Reshaping a nanobody against a Rho termination factor-like domain

The target is a Rho termination factor-like N-terminal domain-containing protein from Calditrichota, or possibly one domain of it: MAEYTFAELKKKNVSQLRAIAKEVGIDGSSQMNKEHVLEKICQTLHIDMHVHHEVVGVDKAAIKKQIRELKKERDQYLQDKKPEELRRVRRRIKKLKNKLRSATV

The starting binder is a nanobody: QVQLVESGGGLVQAGGSLRLSCAASGYTSSILVVGWYRQAPGKERELVAGILIRSGTLYYADSVKGRFTISRDNAKNTVYLQMNSLKPEDTAVYYCAAILSGGGGRHYWGQGTQVTVSS

Predicted starting complex, target first:
């Protein structure tokens, strides 16, 4: 019995993806490259393919979310007077901010 | 035309199990895909598990793989979703949907059944 997740679907070659596309009723998949047919399958089936993935570059929205979460931790460590944890989380925030700044250019 | 009727939803404690049923009637011979979808408040509807009728190939969302099992009873035109080790994050309205041959990718939706997982 064949089973897959999105991660496994993503690893399939274009021939395999075209077979799946035909099976789910997508027309014209023979004219699509791998990325197109994968995208069409996910659109047709409502599979979320845009989670925090490194497709081409840096996912700015994911980085911004990580910074927001880390700032909450930072504020908690400040309130709880945990200076080593505070230093560590501040370093992580700085690294993410630098990464975000580099991706903007 | 196809009709889909879901059943089996309800309230369950975290760690518990539920089994959803989706009974199909009408033009069932043209069904290509049957899927279970869920929609939590403020979120988009997402495919949780699906079965490709011709090949029998199964799909699972990464978040439910190993906990949920989709199966089919061809004699009854019924598809099941066994949901084990339920988490509060699984709380949603669960929909059964079918994609038919010649439908242009259109889903035929059931009415939905509420699954609520409490702590």
């Amino acid at each position: 019995m064949a089973e897959y997740t999105f991660a496994e679907l993503k690893k399939k070659n274009v021939s395999q993806l075209r077979a799946i596309a035909k099976e789910v009723g997508i027309d014209g998949s023979s004219q699509m490259n791998k990325e197109h047919v994968l995208e069409k399958i996910c659109q047709t089936l409502h599979i979320d393919m845009h989670v925090h993935h490194e497709v081409v570059g840096v996912d700015k929205a994911a980085i911004k979310k990580q910074i927001r979460e880390l700032k909450k931790e930072r504020d908690q460590y400040l309130q709880d007077k945990k200076p080593e944890e505070l230093r560590r989380v501040r370093r992580r925030i700085k690294k993410l901010k630098n990464k975000l700044r580099s991706a903007t250019v | 035309q196809v009709q889909l009727v879901e059943s089996g939803g309800g309230l369950v404690q975290a760690g518990g199990s539920l089994r959803l049923s989706c009974a199909a009637s009408g033009y069932t011979s043209s069904i290509l895909v049957v899927g279970w979808y869920r929609q939590a408040p403020g979120k988009e509807r997402e495919l949780v598990a699906g079965i490709l009728i011709r090949s029998g190939t199964l799909y699972y969302a990464d978040s439910v793989k190993g906990r949920f099992t989709i199966s089919r009873d061809n004699a009854k035109n019924t598809v099941y979703l066994q949901m084990n080790s339920l988490k509060p994050e699984d709380t949603a309205v669960y929909y059964c949907a079918a994609i038919l041959s010649g439908g242009g990718g259109r889903h035929y939706w059931g009415q939905g059944t509420q699954v609520t997982v409490s702590s």

The site spans the target's N-terminal segment, Met1 to Glu8, and two helix ends, around Glu23 and Leu45. Binder CDR2 and the adjoining framework pair backbone to backbone with target Ala2 and Tyr4. CDR2 also meets target Glu23, CDR1 touches target Val24, and the framework covers target Leu45 to Ile47.

Numbering is sequential along each chain, not by an antibody scheme, and residues belong to the binder unless marked as the target's. All structures and outcomes here are computed predictions; binding was never measured. Each variant is built on and compared with the incumbent, the best design so far.

What does L58G do? In CDR2, Leu58 rests against target Met1 and Glu3, and its backbone pairs with target Ala2 and Tyr4.

Result: The replacement is predicted to be helpful and enters the incumbent. Gly58 keeps the pairing, so the leucine's side-chain contacts appear dispensable. Elsewhere, Leu32 gains target Val24 and Val33 gains target Leu45, suggesting that the binder settles differently.

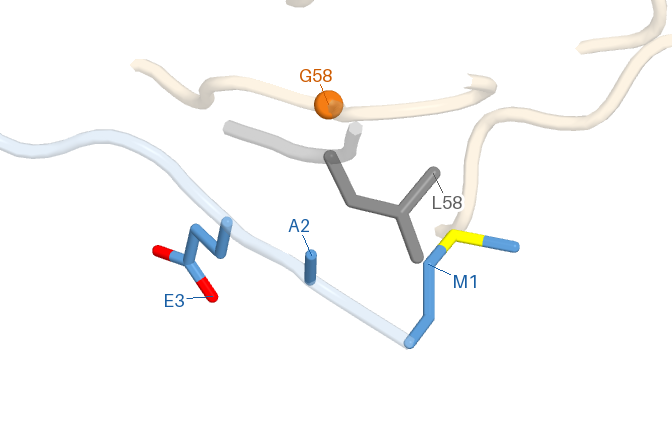
L58G is shown with the old side chain in gray, the new residue in orange, and target Met1, Ala2 and Glu3 in blue. Only one of the repeated predictions is pictured each time, with dashes for its possible hydrogen bonds; the discussion ignores those that don't recur across predictions.

How does R54K/G58A/H107L fare? Arg54 grazes target Glu23, Gly58 pairs with the target backbone, and His107 in CDR3 lies against target His46.

Result: This variant is predicted to bind far worse. The pairing survives, Lys54 meets target Glu23 and Leu107 keeps target His46, so the contacts do not explain the loss.

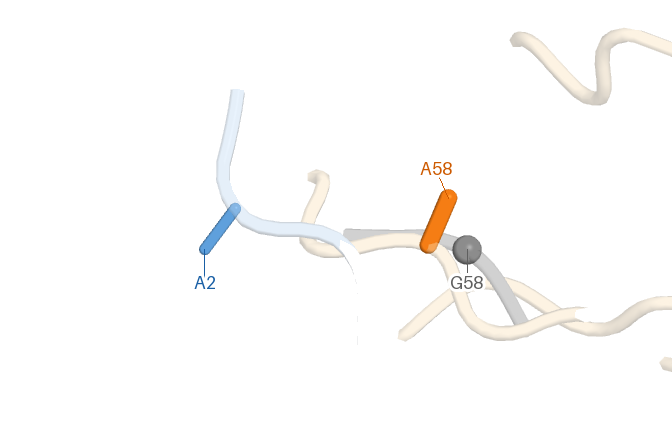
G58A is shown beside target Ala2.

What follows from Y59F, which removes a hydroxyl? Tyr59 in CDR2 sits among target Tyr4, Leu45 and Ile47.

Result: The change is computed to be unfavorable. Phe59 keeps target Tyr4 and Leu45 but loses target Ile47, and the recently gained CDR1 contacts disappear. A shift in seating may be responsible.

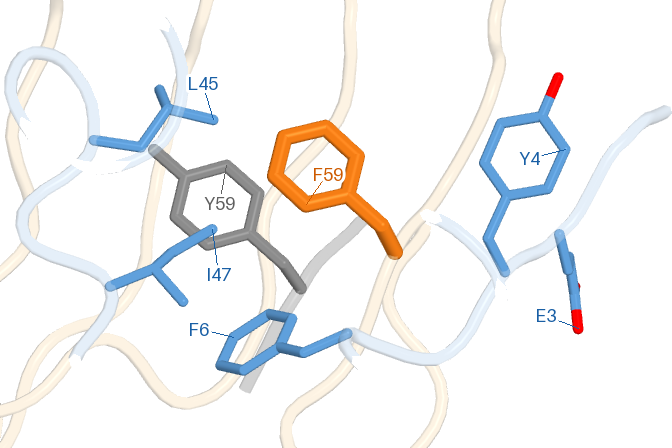
Y59F appears among target Tyr4, Phe6, Leu45 and Ile47.

What about V33F/I53L/Y59M? Val33 in CDR1 touches target Val24 and Leu45, Ile53 has no steady partner, and Tyr59 touches target Tyr4, Leu45 and Ile47.

Result: The trio is predicted to boost binding, and all three are carried forward. Phe33 keeps the valine's partners, while Met59 contacts target Tyr4, Phe6 and Leu45. A bulky ring and a flexible methionine may fill this hydrophobic patch better, though no replacement can be credited alone.

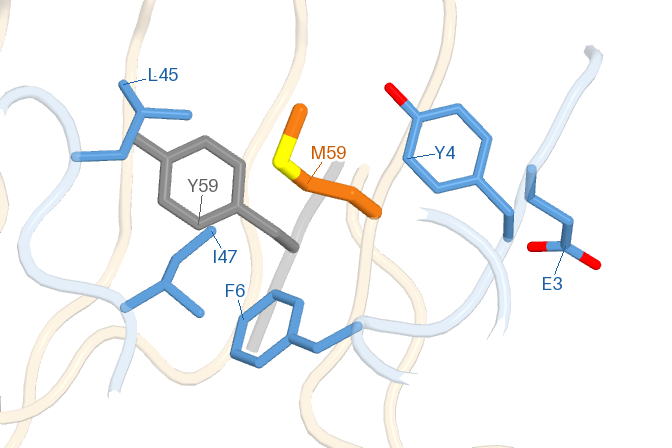
Y59M is drawn with target Tyr4, Phe6, Leu45 and Ile47.

How does CDR2 respond to L52D/S55V/G58D? Leu52 leans on target Glu23, Ser55 hydrogen-bonds to that glutamate, and Gly58 pairs with target Ala2 and Tyr4.

Result: The set is predicted to be very harmful, and no reliable binding arrangement emerges. Aspartates near target Glu23 and Glu3 could be repelled.

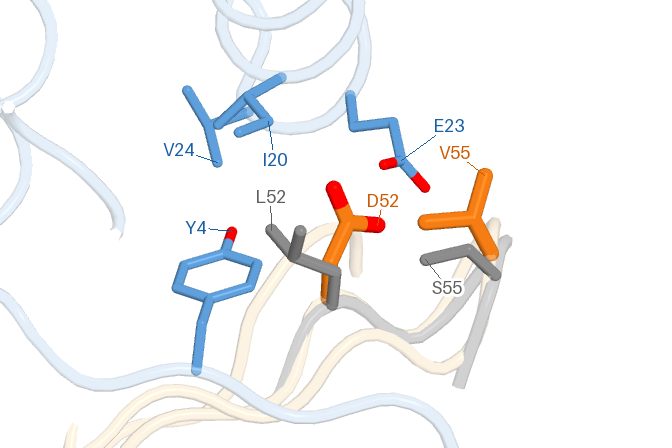
L52D and S55V are overlaid on the incumbent's pose near target Ile20, Glu23 and Val24.

What happens with L52K/G56I/G58N? Leu52 contacts target Glu23, Gly56 brushes target Met1 and Ala2, and Gly58 supplies backbone pairing.

Result: The variant is predicted to bind much worse, with its placement uncertain. A positive charge near target Glu23 might seem attractive, but losing leucine's packing may outweigh it. Either glycine replacement could also contribute.

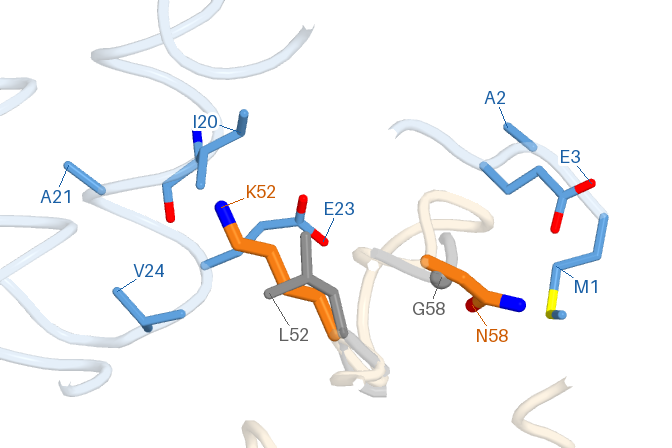
L52K and G58N are overlaid on the incumbent's pose near target Ala2, Glu3, Ile20 and Glu23.

What does L32P/F33I do in CDR1? Both original residues touch target Val24, and Phe33 also reaches target Leu45.

Result: The pair is computed to be strongly unfavorable, leaving no trustworthy contacts. Proline may distort the loop, and isoleucine may cover the patch less well than the ring.

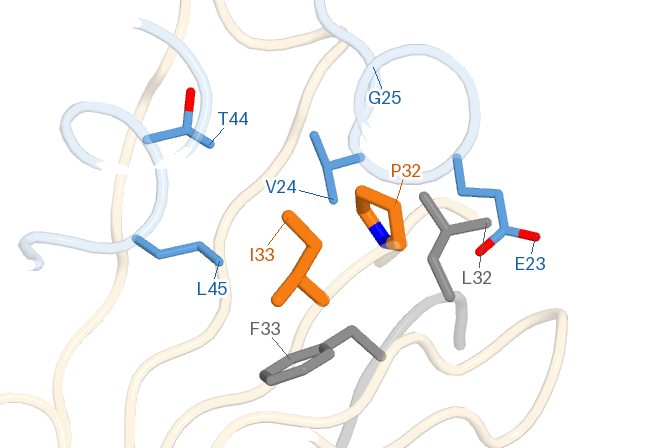
L32P and F33I are shown with target Glu23, Val24 and Leu45.

How does G58H compare? Gly58 holds target Ala2 and Tyr4 through its backbone alone.

Result: Histidine is predicted to be harmless but no real gain, so Gly58 stays. The same hydrogen bonds persist, suggesting that the pairing matters here and small size is not essential.

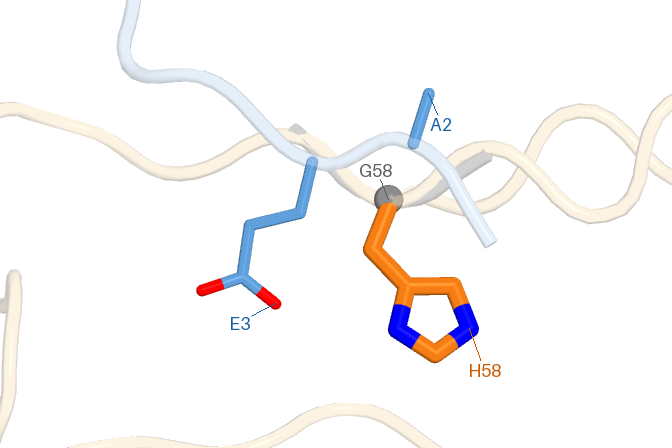
G58H appears beside target Ala2 and Glu3.

What comes of L52R/T57S? Leu52 lies against target Glu23, and Thr57 against target Ala2 and Tyr4.

Result: Together they are predicted to diminish binding sharply, and the complex cannot be placed with confidence. Charge at position 52 is again a suspect, although the loss of threonine's methyl group may also count.

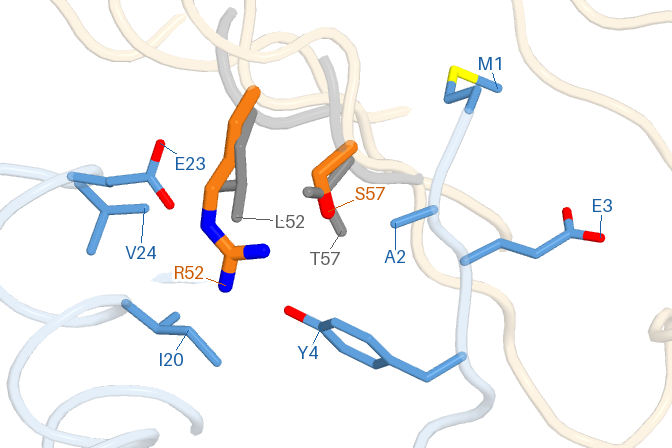
L52R and T57S are overlaid on the incumbent's pose near target Ala2, Tyr4, Ile20 and Glu23.

What is the effect of S55R? Ser55 hydrogen-bonds to target Glu23 through both backbone and side chain.

Result: The variant is predicted to bind worse. Arg55 trades those bonds for packing and a salt bridge with the same glutamate. That bridge may not repay the cost of ordering and desolvating a long, charged side chain.

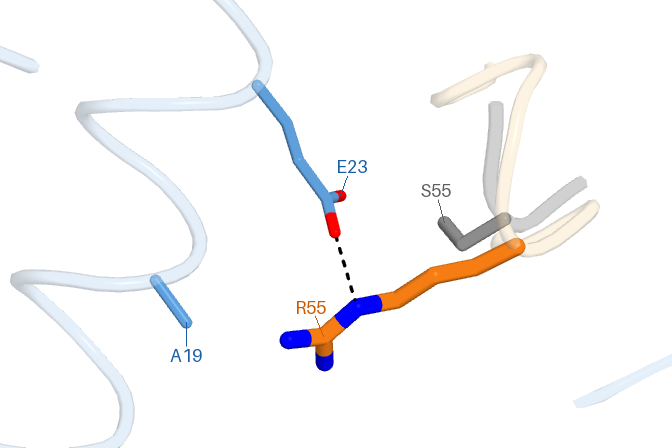
S55R is drawn with target Ala19 and Glu23.

Where does F33P/G58T lead? Phe33 covers target Val24 and Leu45, and Gly58 pairs with target Ala2 and Tyr4.

Result: The combination is predicted to be severely harmful, with no dependable model of the complex. Proline removes both the ring and a backbone hydrogen-bond donor, which may unsettle CDR1, but Thr58 could share responsibility.

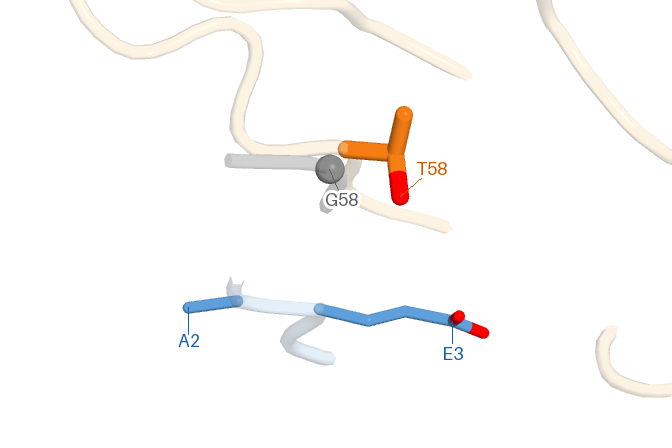
G58T is shown beside target Ala2 and Glu3.

How does S55L/G105T fare? Ser55 bonds to target Glu23, while Gly105 in CDR3 makes no lasting contact.

Result: This pair is computed to be favorable and joins the incumbent. Leu55 lies against target Ile20 and Glu23, and Thr105 reaches target Gly25, Ile26 and Thr44. Added packing plausibly outweighs the lost hydrogen bonds, but each replacement's share is unknown.

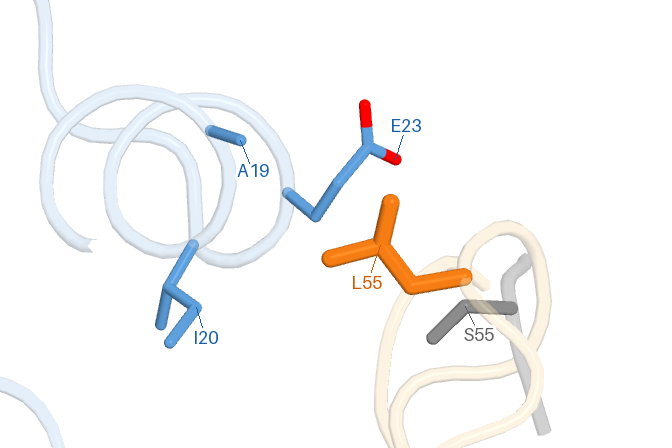
S55L appears with target Ala19, Ile20 and Glu23.

What does G104K/T105R do in CDR3? Gly104 skims target Val24 and Gly25, and Thr105 rests on target Gly25, Ile26 and Thr44.

Result: These replacements are predicted to diminish binding. Neither new side chain finds a steady partner, although Arg106 now reaches target Val24 and Gly25. Arg54 also loses a salt bridge to target Glu23. Long, charged side chains probably fit poorly on the uncharged surface that threonine covers.

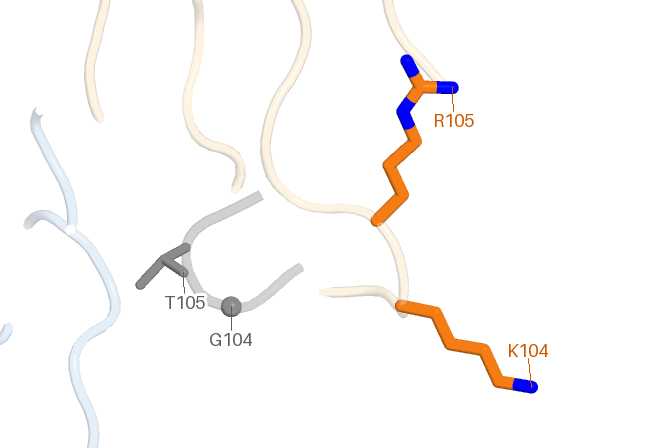
G104K and T105R are shown with the incumbent overlaid on the variant's pose and no target residue near enough to draw.

What follows from G56E? In CDR2, Gly56 makes only glancing contact with target Met1 and Ala2.

Result: The change is computed to be about neutral, and Gly56 is retained. Glu56 forms a backbone hydrogen bond with target Ala2, but its side chain seems to add little.

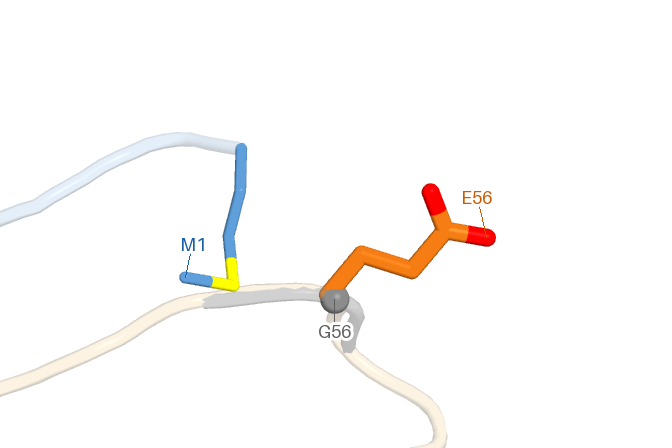
G56E is drawn near target Met1, with the incumbent overlaid on the variant's pose.

What about I51V/G56V/G104E? Ile51 in CDR2 touches target Met1, Gly56 brushes target Met1 and Ala2, and Gly104 grazes target Val24 and Gly25.

Result: This variant is predicted to bind far worse, and its position on the target is unresolved. Since position 56 tolerates glutamate, the difficulty may be valine's branching close to the backbone, a feature shared with the earlier Ile56. The other two replacements cannot be excluded.

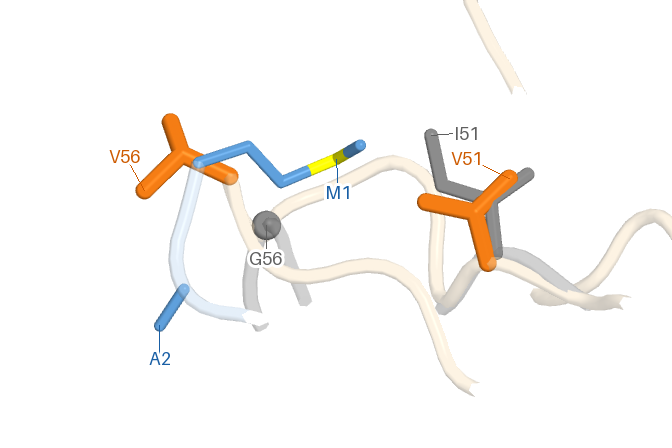
I51V and G56V are overlaid on the incumbent's pose near target Met1 and Ala2.

How does I51F compare? Ile51 lies against target Met1 at the start of the paired segment.

Result: Phenylalanine is predicted to be harmful. It still touches target Met1, while Arg54 exchanges its salt bridge with target Glu23 for a backbone hydrogen bond. The larger ring may nudge CDR2 out of position.

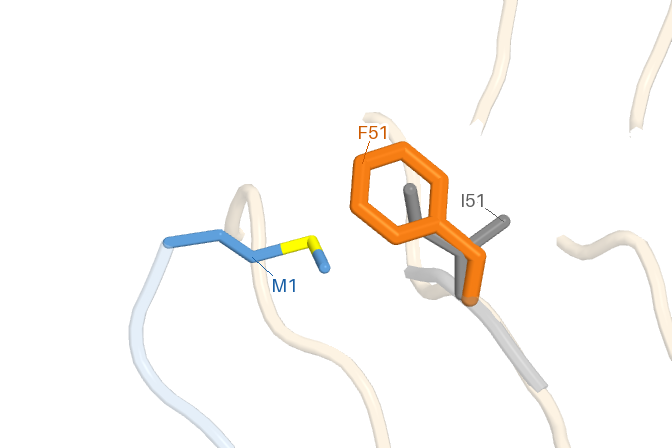
I51F is shown beside target Met1.

What does L52R do alone? In the incumbent, Leu52 sits against target Ile20 and Glu23.

Result: This single replacement is computed to be highly unfavorable, and no convincing complex forms. Position 52 appears to need a nonpolar side chain against this helix, despite the nearby glutamate. That reading also fits the earlier variants carrying aspartate, lysine or arginine here.

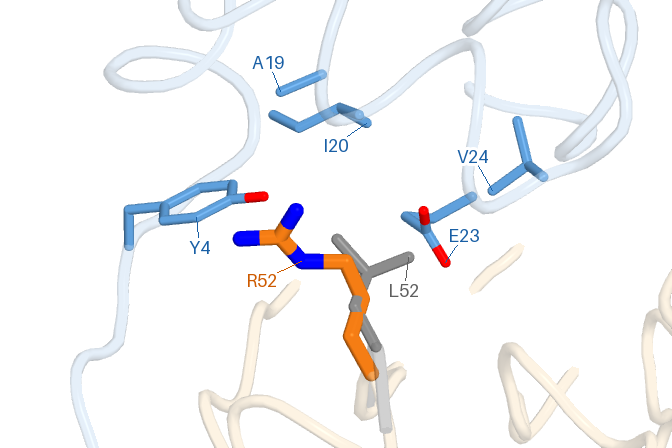
L52R is overlaid on the incumbent's pose near target Tyr4, Ile20, Glu23 and Val24.

What happens with L55P/G58S/T105I? Leu55 contacts target Ile20 and Glu23, Gly58 pairs with the target backbone, and Thr105 touches target Gly25, Ile26 and Thr44.

Result: The trio is predicted to diminish binding. Ser58 and Ile105 preserve their predecessors' contacts, but Pro55 loses target Ile20, and Leu47 in the framework loses its backbone bond to target His46. Reduced packing at position 55 is a plausible cause, though it is not isolated.

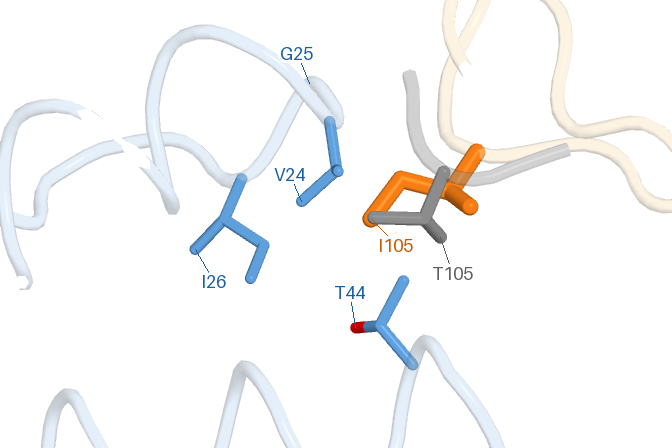
T105I appears with target Val24, Gly25, Ile26 and Thr44.

The best design overall carries V33F/I53L/S55L/L58G/Y59M/G105T, has a confidently modelled interface, and is predicted to bind far better than the start: QVQLVESGGGLVQAGGSLRLSCAASGYTSSILFVGWYRQAPGKERELVAGILLRLGTGMYADSVKGRFTISRDNAKNTVYLQMNSLKPEDTAVYYCAAILSGGGTRHYWGQGTQVTVSS

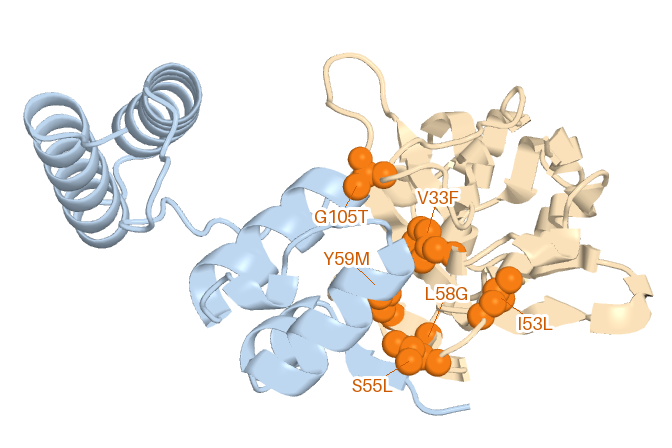
The whole final complex shows the target in pale blue and the binder in pale orange, with side chains that differ from the start as orange spheres.

For this target, the predictions favor backbone pairing flanked by nonpolar packing. Binder positions 58 and 60 pair with target Ala2, Tyr4 and Phe6, and either glycine or histidine serves at 58. Phe33 and Met59, introduced together, cover the hydrophobic patch of target Tyr4, Phe6, Val24 and Leu45, while framework Tyr37 and Leu47 hold target Leu45 to Ile47. Leucines at 52 and 55 suit the helix face at target Ile20 and Glu23, with Arg54 supplying the salt bridge. A compact, uncharged residue such as Thr105 extends the interface to target Gly25, Ile26 and Thr44.

The predictions argue most clearly against charge at position 52, and also against arginine at 55 and phenylalanine at 51 or 59. With less certainty, because the replacements come in groups, they disfavor proline at 32, 33 or 55, valine or isoleucine at 56, and long basic side chains at 104 and 105.